# Nanobody substitutions at an interface with KHG/KDPG aldolase

The target was KHG/KDPG aldolase from Actinomycetes.

Target sequence: MPPAPAPSPDPLLTALRRHRLVAILRTRTEAPLLDVIRVLADAGVRIVEVTVPTPGSTGAIRTAAAELGPEVLVGAGTVTRAEEVTRTAEAGGRFIVCPHTDPALIGAARAAGLGSLPGAYTPTEALTAWRCSASAVKIFPASQLGPRYVADLAAPLPDLPVVPTGGVEVCDIAPYREAGATAVAVSSPLIGDALAGGSLAELHRRARRYVHAAEGAPV

Starting nanobody, numbered sequentially along the chain: QLQLVESGGGLVQPGGSLRLSCEASGFNVSDYSMYWYRQAPGKQRELVAFIIRAGIIDYADSVKGRFTISRDNAKNTVYLQMNSLRPEDTAIYYCVTRENTWDGTEDYWGKGTPVTVSS

The predicted pose of the binder on its target:
């Protein structure tokens, strides 16, 4: 039985195919979330995820969505409960990202008009997510799998849009794209120390490098 | 169309100061992100300073504390005040703006103004 295709047109999938880069904001402490999001957007980042455990995440999503939409899709990450899907939609967020494949959360996102990027480690999880009409499948943690895994997965499932996540650095973008990834999602290597008060000019410079690499330019 | 004209460059001794100006036309500087880049001979262009659309200002570490970016909305002009200049600040300085849309970005560069810091 062939896998169900992702919904088309799907705004998250369309953005993933076009921009090929998701920036992930994750921290355990109070941080200048909005300033970081604004600098990322200015550098050309078009898809931004703020993780639910990050202090102030819902407020940052609300402000960023109002200020930067429709140019930038903002969503919530590390979503594990249906209440968090609802909260994201009410804040004006456009998508949710999960560390795992949960058909109920994928369904809740769809019912709320949100895109979804559920995490998968195995072909069974990836196919389950796809058959539930996820926008794309987060391959997580990518640091344990690599571009060869993505290529091997694409052979039997060539229409499955995948987004390697976890430990992805700028130099990994081309190998993942060549292996068939639709986009990559990056956190620490892009964000650096910006959420801890680090230089926003350096964040901007790094973000420009990631955006150019995602567009296919040499780094 | 969007156009940017830099001025104020020149020859200055180490420790001296210059103020670069960037007069914009075709848009309001208050509505766009404005950047100063520089390119020394044989090197890549590098970001020096910005005021992004959201009003956030920051600087490259090499110039922080010595350079100040500002804008005058009435004159539609962005400035780069450069103090305590060093020989390594020698470069062509470019005023840049960027139009960000859903479809992508377009960068608009001025022609540049040369700055030489030499004793």
């Amino acid at each position: 039985m062939p896998p169900a295709p992702a919904p088309s047109p799907d705004p998250l999938l369309t953005a993933l195919r076009r921009h090929r880069l998701v920036a992930i904001l994750r921290t355990r402490t109070e941080a200048p979330l909005l300033d970081v999001i604004r600098v990322l957007a200015d550098a050309g980042v078009r898809i931004v995820e703020v993780t639910v455990p990050t202090p102030g995440s819902t407020g940052a999503i609300r402000t960023a969505a109002a200020e930067l939409g429709p140019e930038v899709l903002v969503g919530a990450g590390t979503v594990t409960r249906a209440e968090e899907v609802t909260r994201t939609a009410e804040a004006g967020g456009r998508f949710i990202v999960c560390p795992h494949t949960d058909p109920a959360l994928i369904g809740a996102a769809r019912a709320a008009g949100l895109g979804s990027l559920p995490g998968a480690y195995t072909p069974t999880e990836a196919l389950t997510a796809w058959r539930c009409s996820a926008s794309a499948v987060k391959i997580f943690p990518a640091s344990q799998l690599g571009p060869r895994y993505v290529a091997d997965l694409a052979a039997p499932l060539p229409d499955l849009p995948v987004v390697p996540t976890g430990g992805v650095e700028v130099c990994d973008i081309a190998p993942y794209r060549e292996a068939g990834a639709t986009a990559v999602a990056v956190s620490s290597p892009l964000i650096g120390d910006a959420l801890a008060g680090g230089s926003l000019a350096e964040l901007h410079r790094r973000a420009r490098r990631y955006v150019h690499a995602a567009e296919g330019a040499p780094v | 169309q969007l156009q940017l004209v830099e001025s104020g460059g020149g020859l200055v001794q180490p420790g001296g100061s210059l103020r670069l100006s960037c007069e914009a036309s075709g848009f309001n500087v208050s509505d766009y992100s404005m950047y100063w880049y520089r390119q020394a001979p044989g090197k890549q262009r590098e970001l020096v300073a910005f005021i992004i659309r959201a009003g956030i200002i920051d600087y490259a570490d090499s110039v922080k504390g010595r350079f100040t970016i500002s804008r005058d909305n009435a004159k539609n002009t962005v400035y780069l005040q450069m103090n305590s200049l060093r020989p390594e600040d020698t470069a062509i300085y470019y005023c840049v703006t960027r139009e960000n849309t859903w479809d992508g970005t377009e960068d608009y560069w001025g022609k540049g103004t040369p700055v030489t810091v030499s004793s």

All structures and outcomes described here were computational predictions, not laboratory measurements.

## W102T

The CDR3 variant W102T was predicted to perform worse against the target than the starting design. Binder W102 had packed against target A15 and E71 and hydrogen-bonded through its backbone to target H19. Threonine merely grazed target R18, and binder N100 lost its hydrogen bond to the target D42 backbone, suggesting that the large indole helped seat the loop. The starting design remained the current lead.

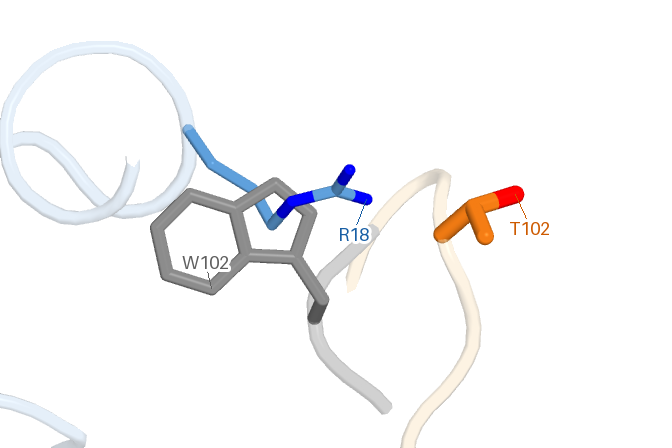
W102T near target R18, with the old binder superposed on the new pose (old side chain gray, new side chain orange, target residues blue). Each close-up shows one of several predicted models, with close polar atoms joined by dashes; the text counts only contacts that most of the models share.

## S33R and R98D

Following S33R in CDR1 and R98D in CDR3, predicted binding was greatly reduced. Binder S33 had hydrogen-bonded to target D42, while binder R98 lay against the like-charged target R208. Both substitutions offered complementary charges, yet no reliable complex emerged. Arginine may have been too large for the serine site, or aspartate too short to preserve the packing at position 98.

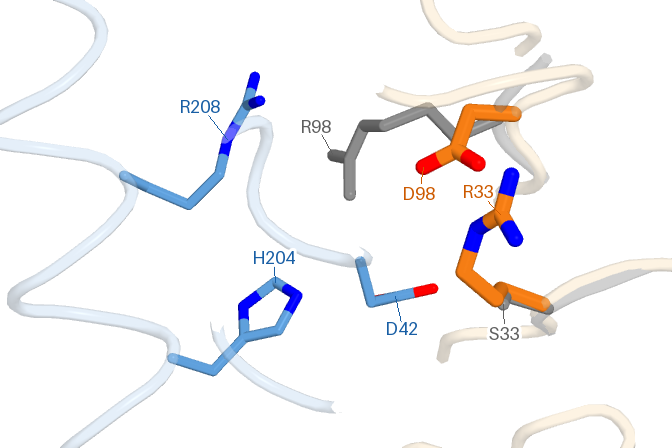
S33R and R98D overlaid on the earlier pose, with target D42, H204 and R208.

## S33R and D58K

With S33R in CDR1 and D58K in CDR2, modelled affinity appeared far lower than that of the current lead. The nanobody could not be placed with confidence. Binder D58 had packed against target L200 and A201 and hydrogen-bonded to their backbone, a role for which lysine, longer and unable to accept hydrogen bonds, seemed poorly suited. S33R, shared with the preceding design, could also have been responsible.

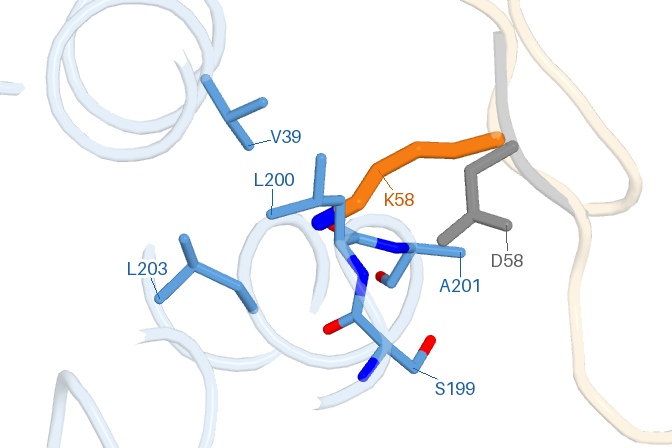
D58K overlaid on the earlier pose, with target V39, S199, L200, A201 and L203.

## F50I and I52V

The CDR2 variant F50I/I52V was predicted to perform far worse than the current lead. Binder F50 had rested on target L200, A201 and H204, and binder I52 on target R38, V39 and D42. Both replacements were hydrophobic but smaller, and the absence of a dependable pose suggested that this surface needed side-chain volume and shape as well as nonpolar character.

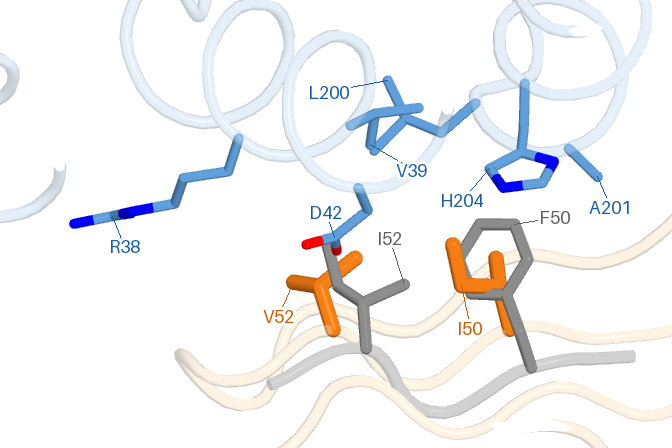
F50I and I52V with target R38, V39, D42, L200, A201 and H204.

## T105N

Following T105N in CDR3, predicted binding was enhanced. Threonine had scarcely reached target R208, whereas asparagine hydrogen-bonded to it, plausibly because its amide oxygen extended farther toward the guanidinium group. Binder W102 also gained packing against target R46. This design became the current lead.

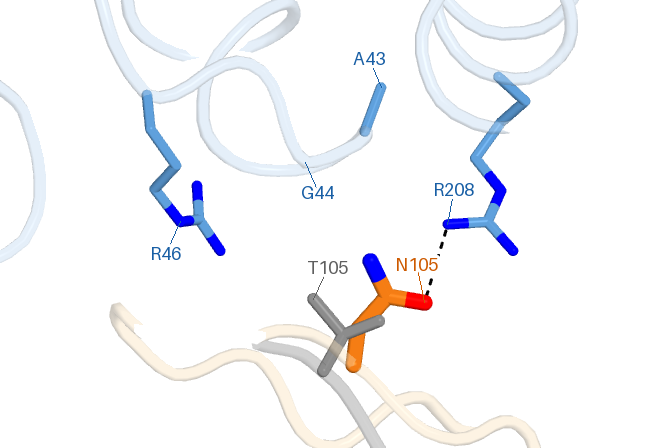
T105N with target A43, G44, R46 and R208.

## I52W and I56F

The computed affinity of the CDR2 variant I52W/I56F appeared far lower than that of the current lead. Both binder isoleucines had packed against target R38 and V39, with I52 also reaching target D42 and I56 target D35. The aromatic replacements yielded no credible binding mode, probably because one or both rings overfilled a closely fitted patch.

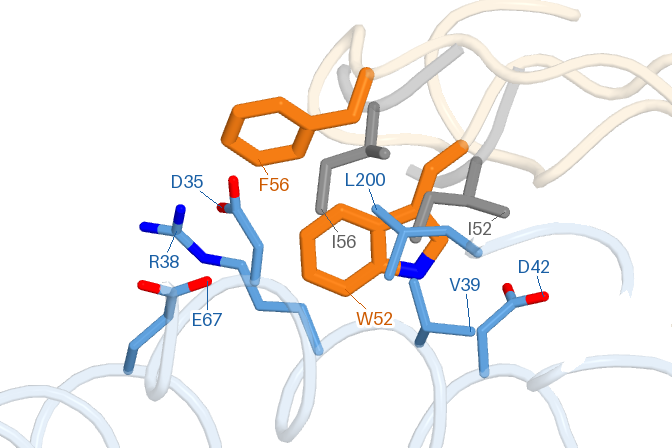
I52W and I56F overlaid on the earlier pose, with target D35, R38, V39, D42, E67 and L200.

## Y35L and T101V

The design carrying Y35L in CDR1 and T101V in CDR3 was predicted to perform far worse than the current lead. Its placement was uncertain. Binder Y35 had hydrogen-bonded to target D42 and packed against target H204, and leucine lacked both the hydroxyl and the ring. Because binder T101 had bonded to target R46 through its backbone, Y35L seemed the likelier cause, although it was not tested alone.

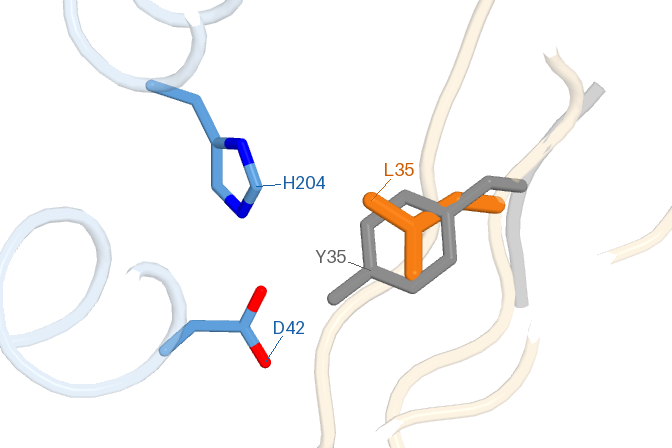
Y35L with target D42 and H204.

## I56V and N100S

Following I56V in CDR2 and N100S in CDR3, modelled binding was reduced. The shorter binder V56 retained target D35 and R38 but lost target V39. Binder S100 gave up the asparagine's hydrogen bond to the target D42 backbone and only brushed target R46 and E71. Binder W102 also lost its packing on target R46, and binder N105 its bond to target R208. Either substitution could have loosened the interface.

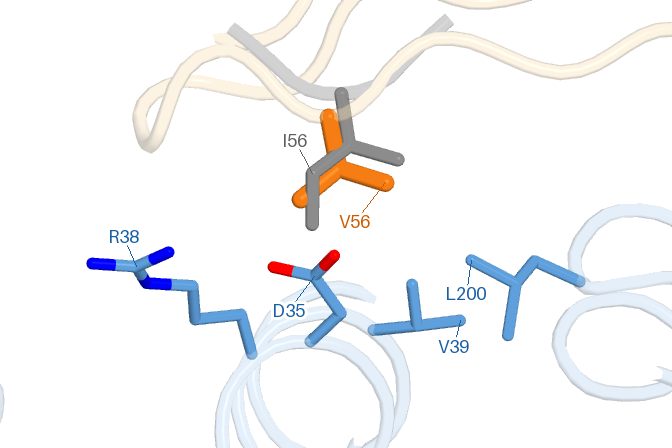
I56V with target D35, R38, V39 and L200.

## N100S and N105I

With N100S and N105I, both in CDR3, predicted affinity appeared higher than that of the current lead. Binder S100 now hydrogen-bonded to target R46 and E71 in place of the D42 backbone, and binder I105 exchanged the bond to target R208 for packing on target A43 and G44. Binder R98 gained a hydrogen bond to target H204 and binder W102 reached target V72, although binder I52 lost target R38.

The small target residues may have offered isoleucine a close-fitting surface, settling the loop so that serine found partners it had only brushed before. Both substitutions were carried forward.

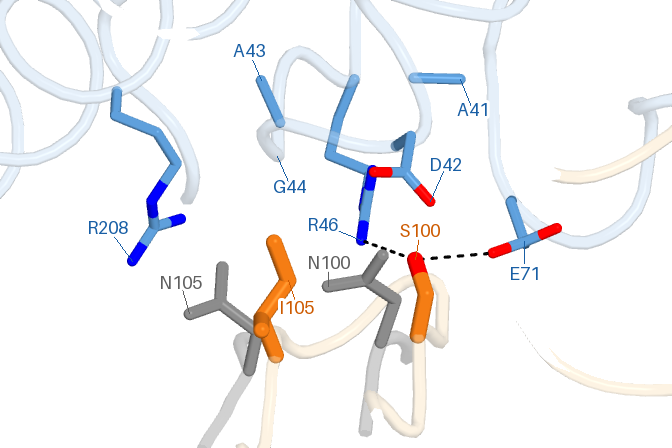
N100S and N105I with target A41, D42, A43, G44, R46, E71 and R208.

## S100N and G104S

The CDR3 variant S100N/G104S was predicted to perform on par with the current lead. The restored asparagine kept a hydrogen bond to target R46 and traded target E71 for the backbone of target A41 and D42. Binder S104, like glycine, hardly met target R46, and binder I105 lost target A43. Position 100 thus seemed to accommodate alternative polar networks, and the current lead was retained.

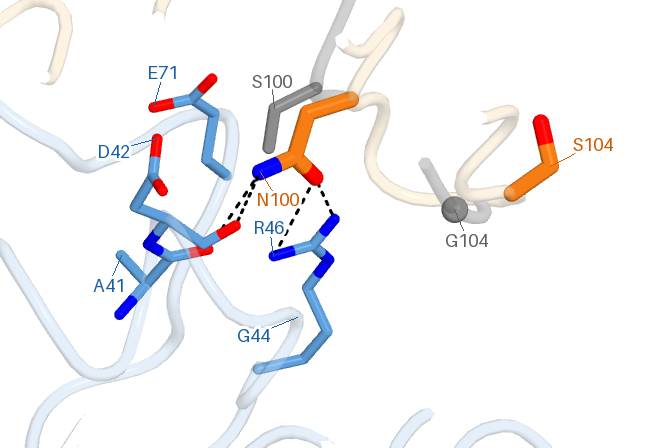
S100N and G104S with target A41, D42, G44, R46 and E71.

## Y35N and I105D

Following Y35N in CDR1 and I105D in CDR3, computed binding was sharply reduced. No well-defined complex was obtained. Asparagine was probably too short to reproduce the tyrosine's hydrogen bond to target D42, and aspartate put a charge where isoleucine had packed on target A43 and G44. The two effects could not be separated.

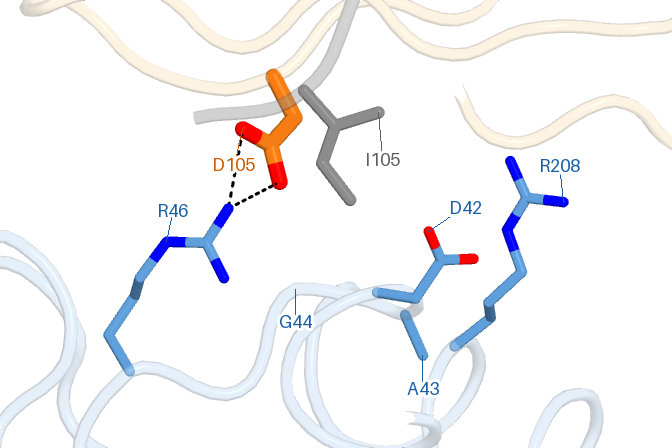
I105D with target D42, A43, G44, R46 and R208.

## F50Y and Y59M

The predicted affinity of the CDR2 variant F50Y/Y59M appeared far below that of the current lead. Its orientation on the target was unresolved. Binder F50 had packed against target L200, A201 and H204, where an added hydroxyl might have been crowded or buried without a partner. Binder Y59 had only skimmed target S199 and A201, although replacing it could have disturbed the nanobody itself.

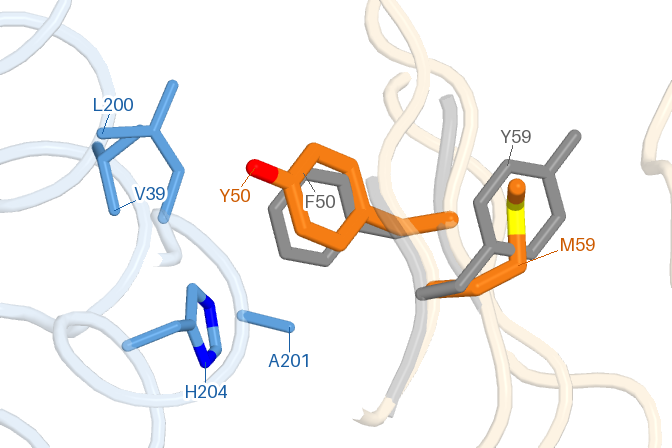
F50Y and Y59M overlaid on the earlier pose, with target V39, L200, A201 and H204.

## F50L and W102Y

The design combining F50L in CDR2 with W102Y in CDR3 was predicted to perform far worse than the current lead. Binder L50 kept target A201 and H204 but lost target L200. Binder W102 had spanned target A15, H19, R46, E71, V72 and L73, with a backbone hydrogen bond to H19, whereas tyrosine made only a backbone bond to target R18.

Binder R53 and S100 lost their polar links to target E71, and binder R98 its bond to target H204. New packing by binder Y35 on target H204 and binder I52 on target R38 apparently could not offset these losses.

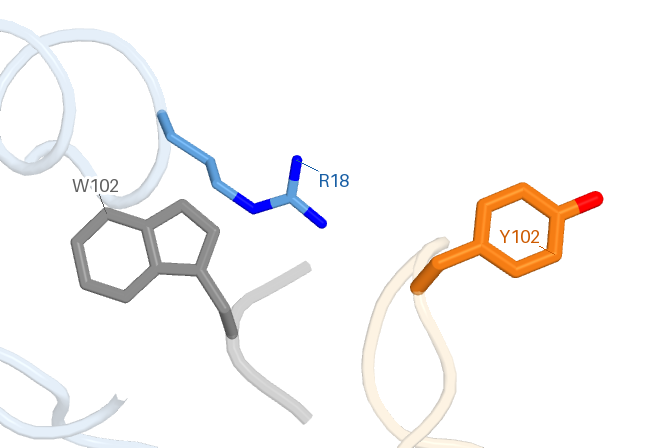
W102Y near target R18, with the old binder superposed on the new pose.

## A54S and G104S

Following A54S in CDR2 and G104S in CDR3, predicted binding was enhanced. The direct contacts did not explain this, since binder residue 54 still packed on target R38 and residue 104 still only grazed target R46. Elsewhere, binder Y35 gained packing on target H204 and binder I52 regained target R38, while binder I105 lost target A43, consistent with a subtle reseating. This design became the current lead.

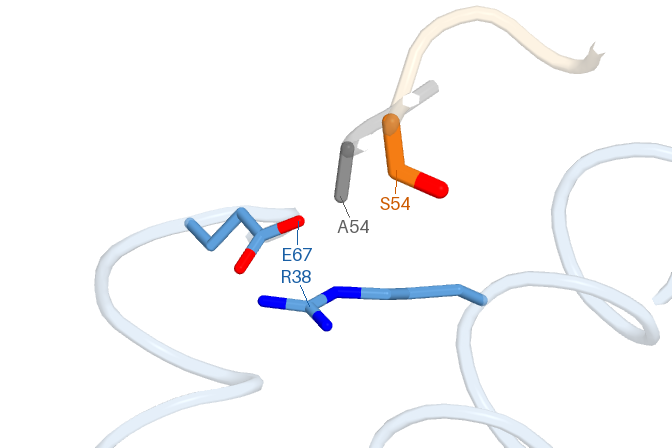
A54S with target R38 and E67.

## D58N and D103Y

With D58N in CDR2 and D103Y in CDR3, modelled affinity appeared far lower than that of the current lead. Binder N58 preserved hydrogen bonding to the backbone of target L200 and A201 but no longer packed on A201. Binder Y103 replaced a salt bridge to target R18 with packing alone. Binder I56 lost target V39, while binder framework residue L47 gained target H204. Both substitutions removed a negative charge, suggesting that at least one carboxylate mattered.

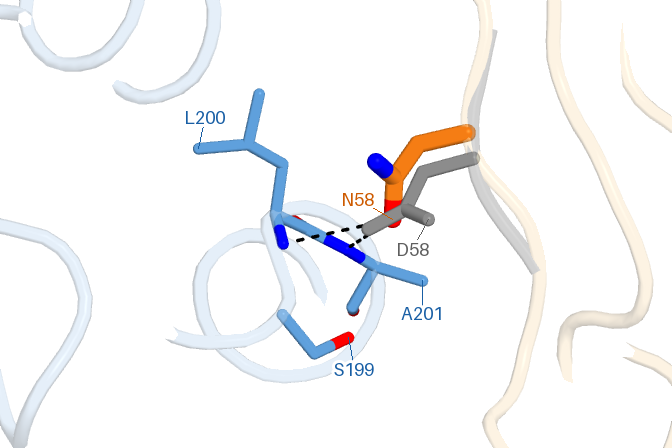
D58N with target S199, L200 and A201.

## Final design and preferences of the target

The best design was the A54S/G104S variant, which differed from the start by A54S, N100S, G104S and T105I. It was predicted to bind far better than the starting nanobody, with a confidently modelled interface.

Final sequence: QLQLVESGGGLVQPGGSLRLSCEASGFNVSDYSMYWYRQAPGKQRELVAFIIRSGIIDYADSVKGRFTISRDNAKNTVYLQMNSLRPEDTAIYYCVTRESTWDSIEDYWGKGTPVTVSS

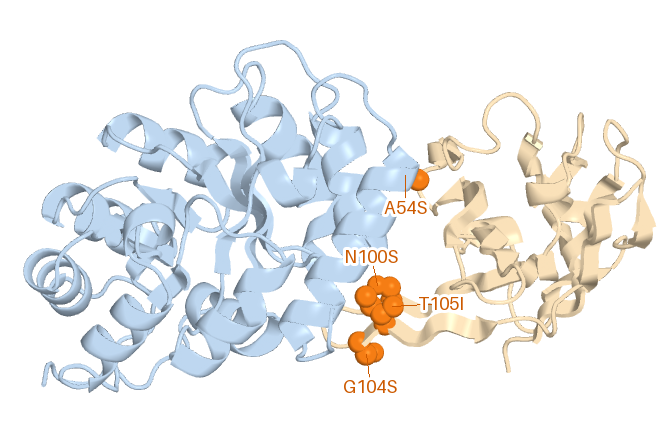
The final complex, with the target pale blue, the binder pale orange and side chains that differ from the start as orange spheres.

In CDR1 and CDR2, the predictions favored a closely sized core, although the evidence came from paired substitutions. Hydroxyl-bearing binder S33 and Y35 engaged target D42. Binder F50 supplied a nonpolar ring against target L200, A201 and H204, and binder D58 an acceptor for the adjacent target backbone. Binder I52 and I56 provided medium-sized aliphatic packing on target R38 and V39.

In CDR3, the predictions favored tryptophan at binder position 102, spanning the surface around target H19 and E71, and a small polar residue at 100 near target R46. At binder position 105, asparagine improved on threonine, and isoleucine paired with S100 did better still. The favored design also held salt bridges from binder R53, D103 and D107 to target E71, R18 and R208, respectively. Serines at binder positions 54 and 104 helped as a pair.

The predictions disfavored designs that shrank binder W102, replaced Y35 or F50, resized I52 or I56, put arginine at position 33, or removed the charges of D58 and D103 together.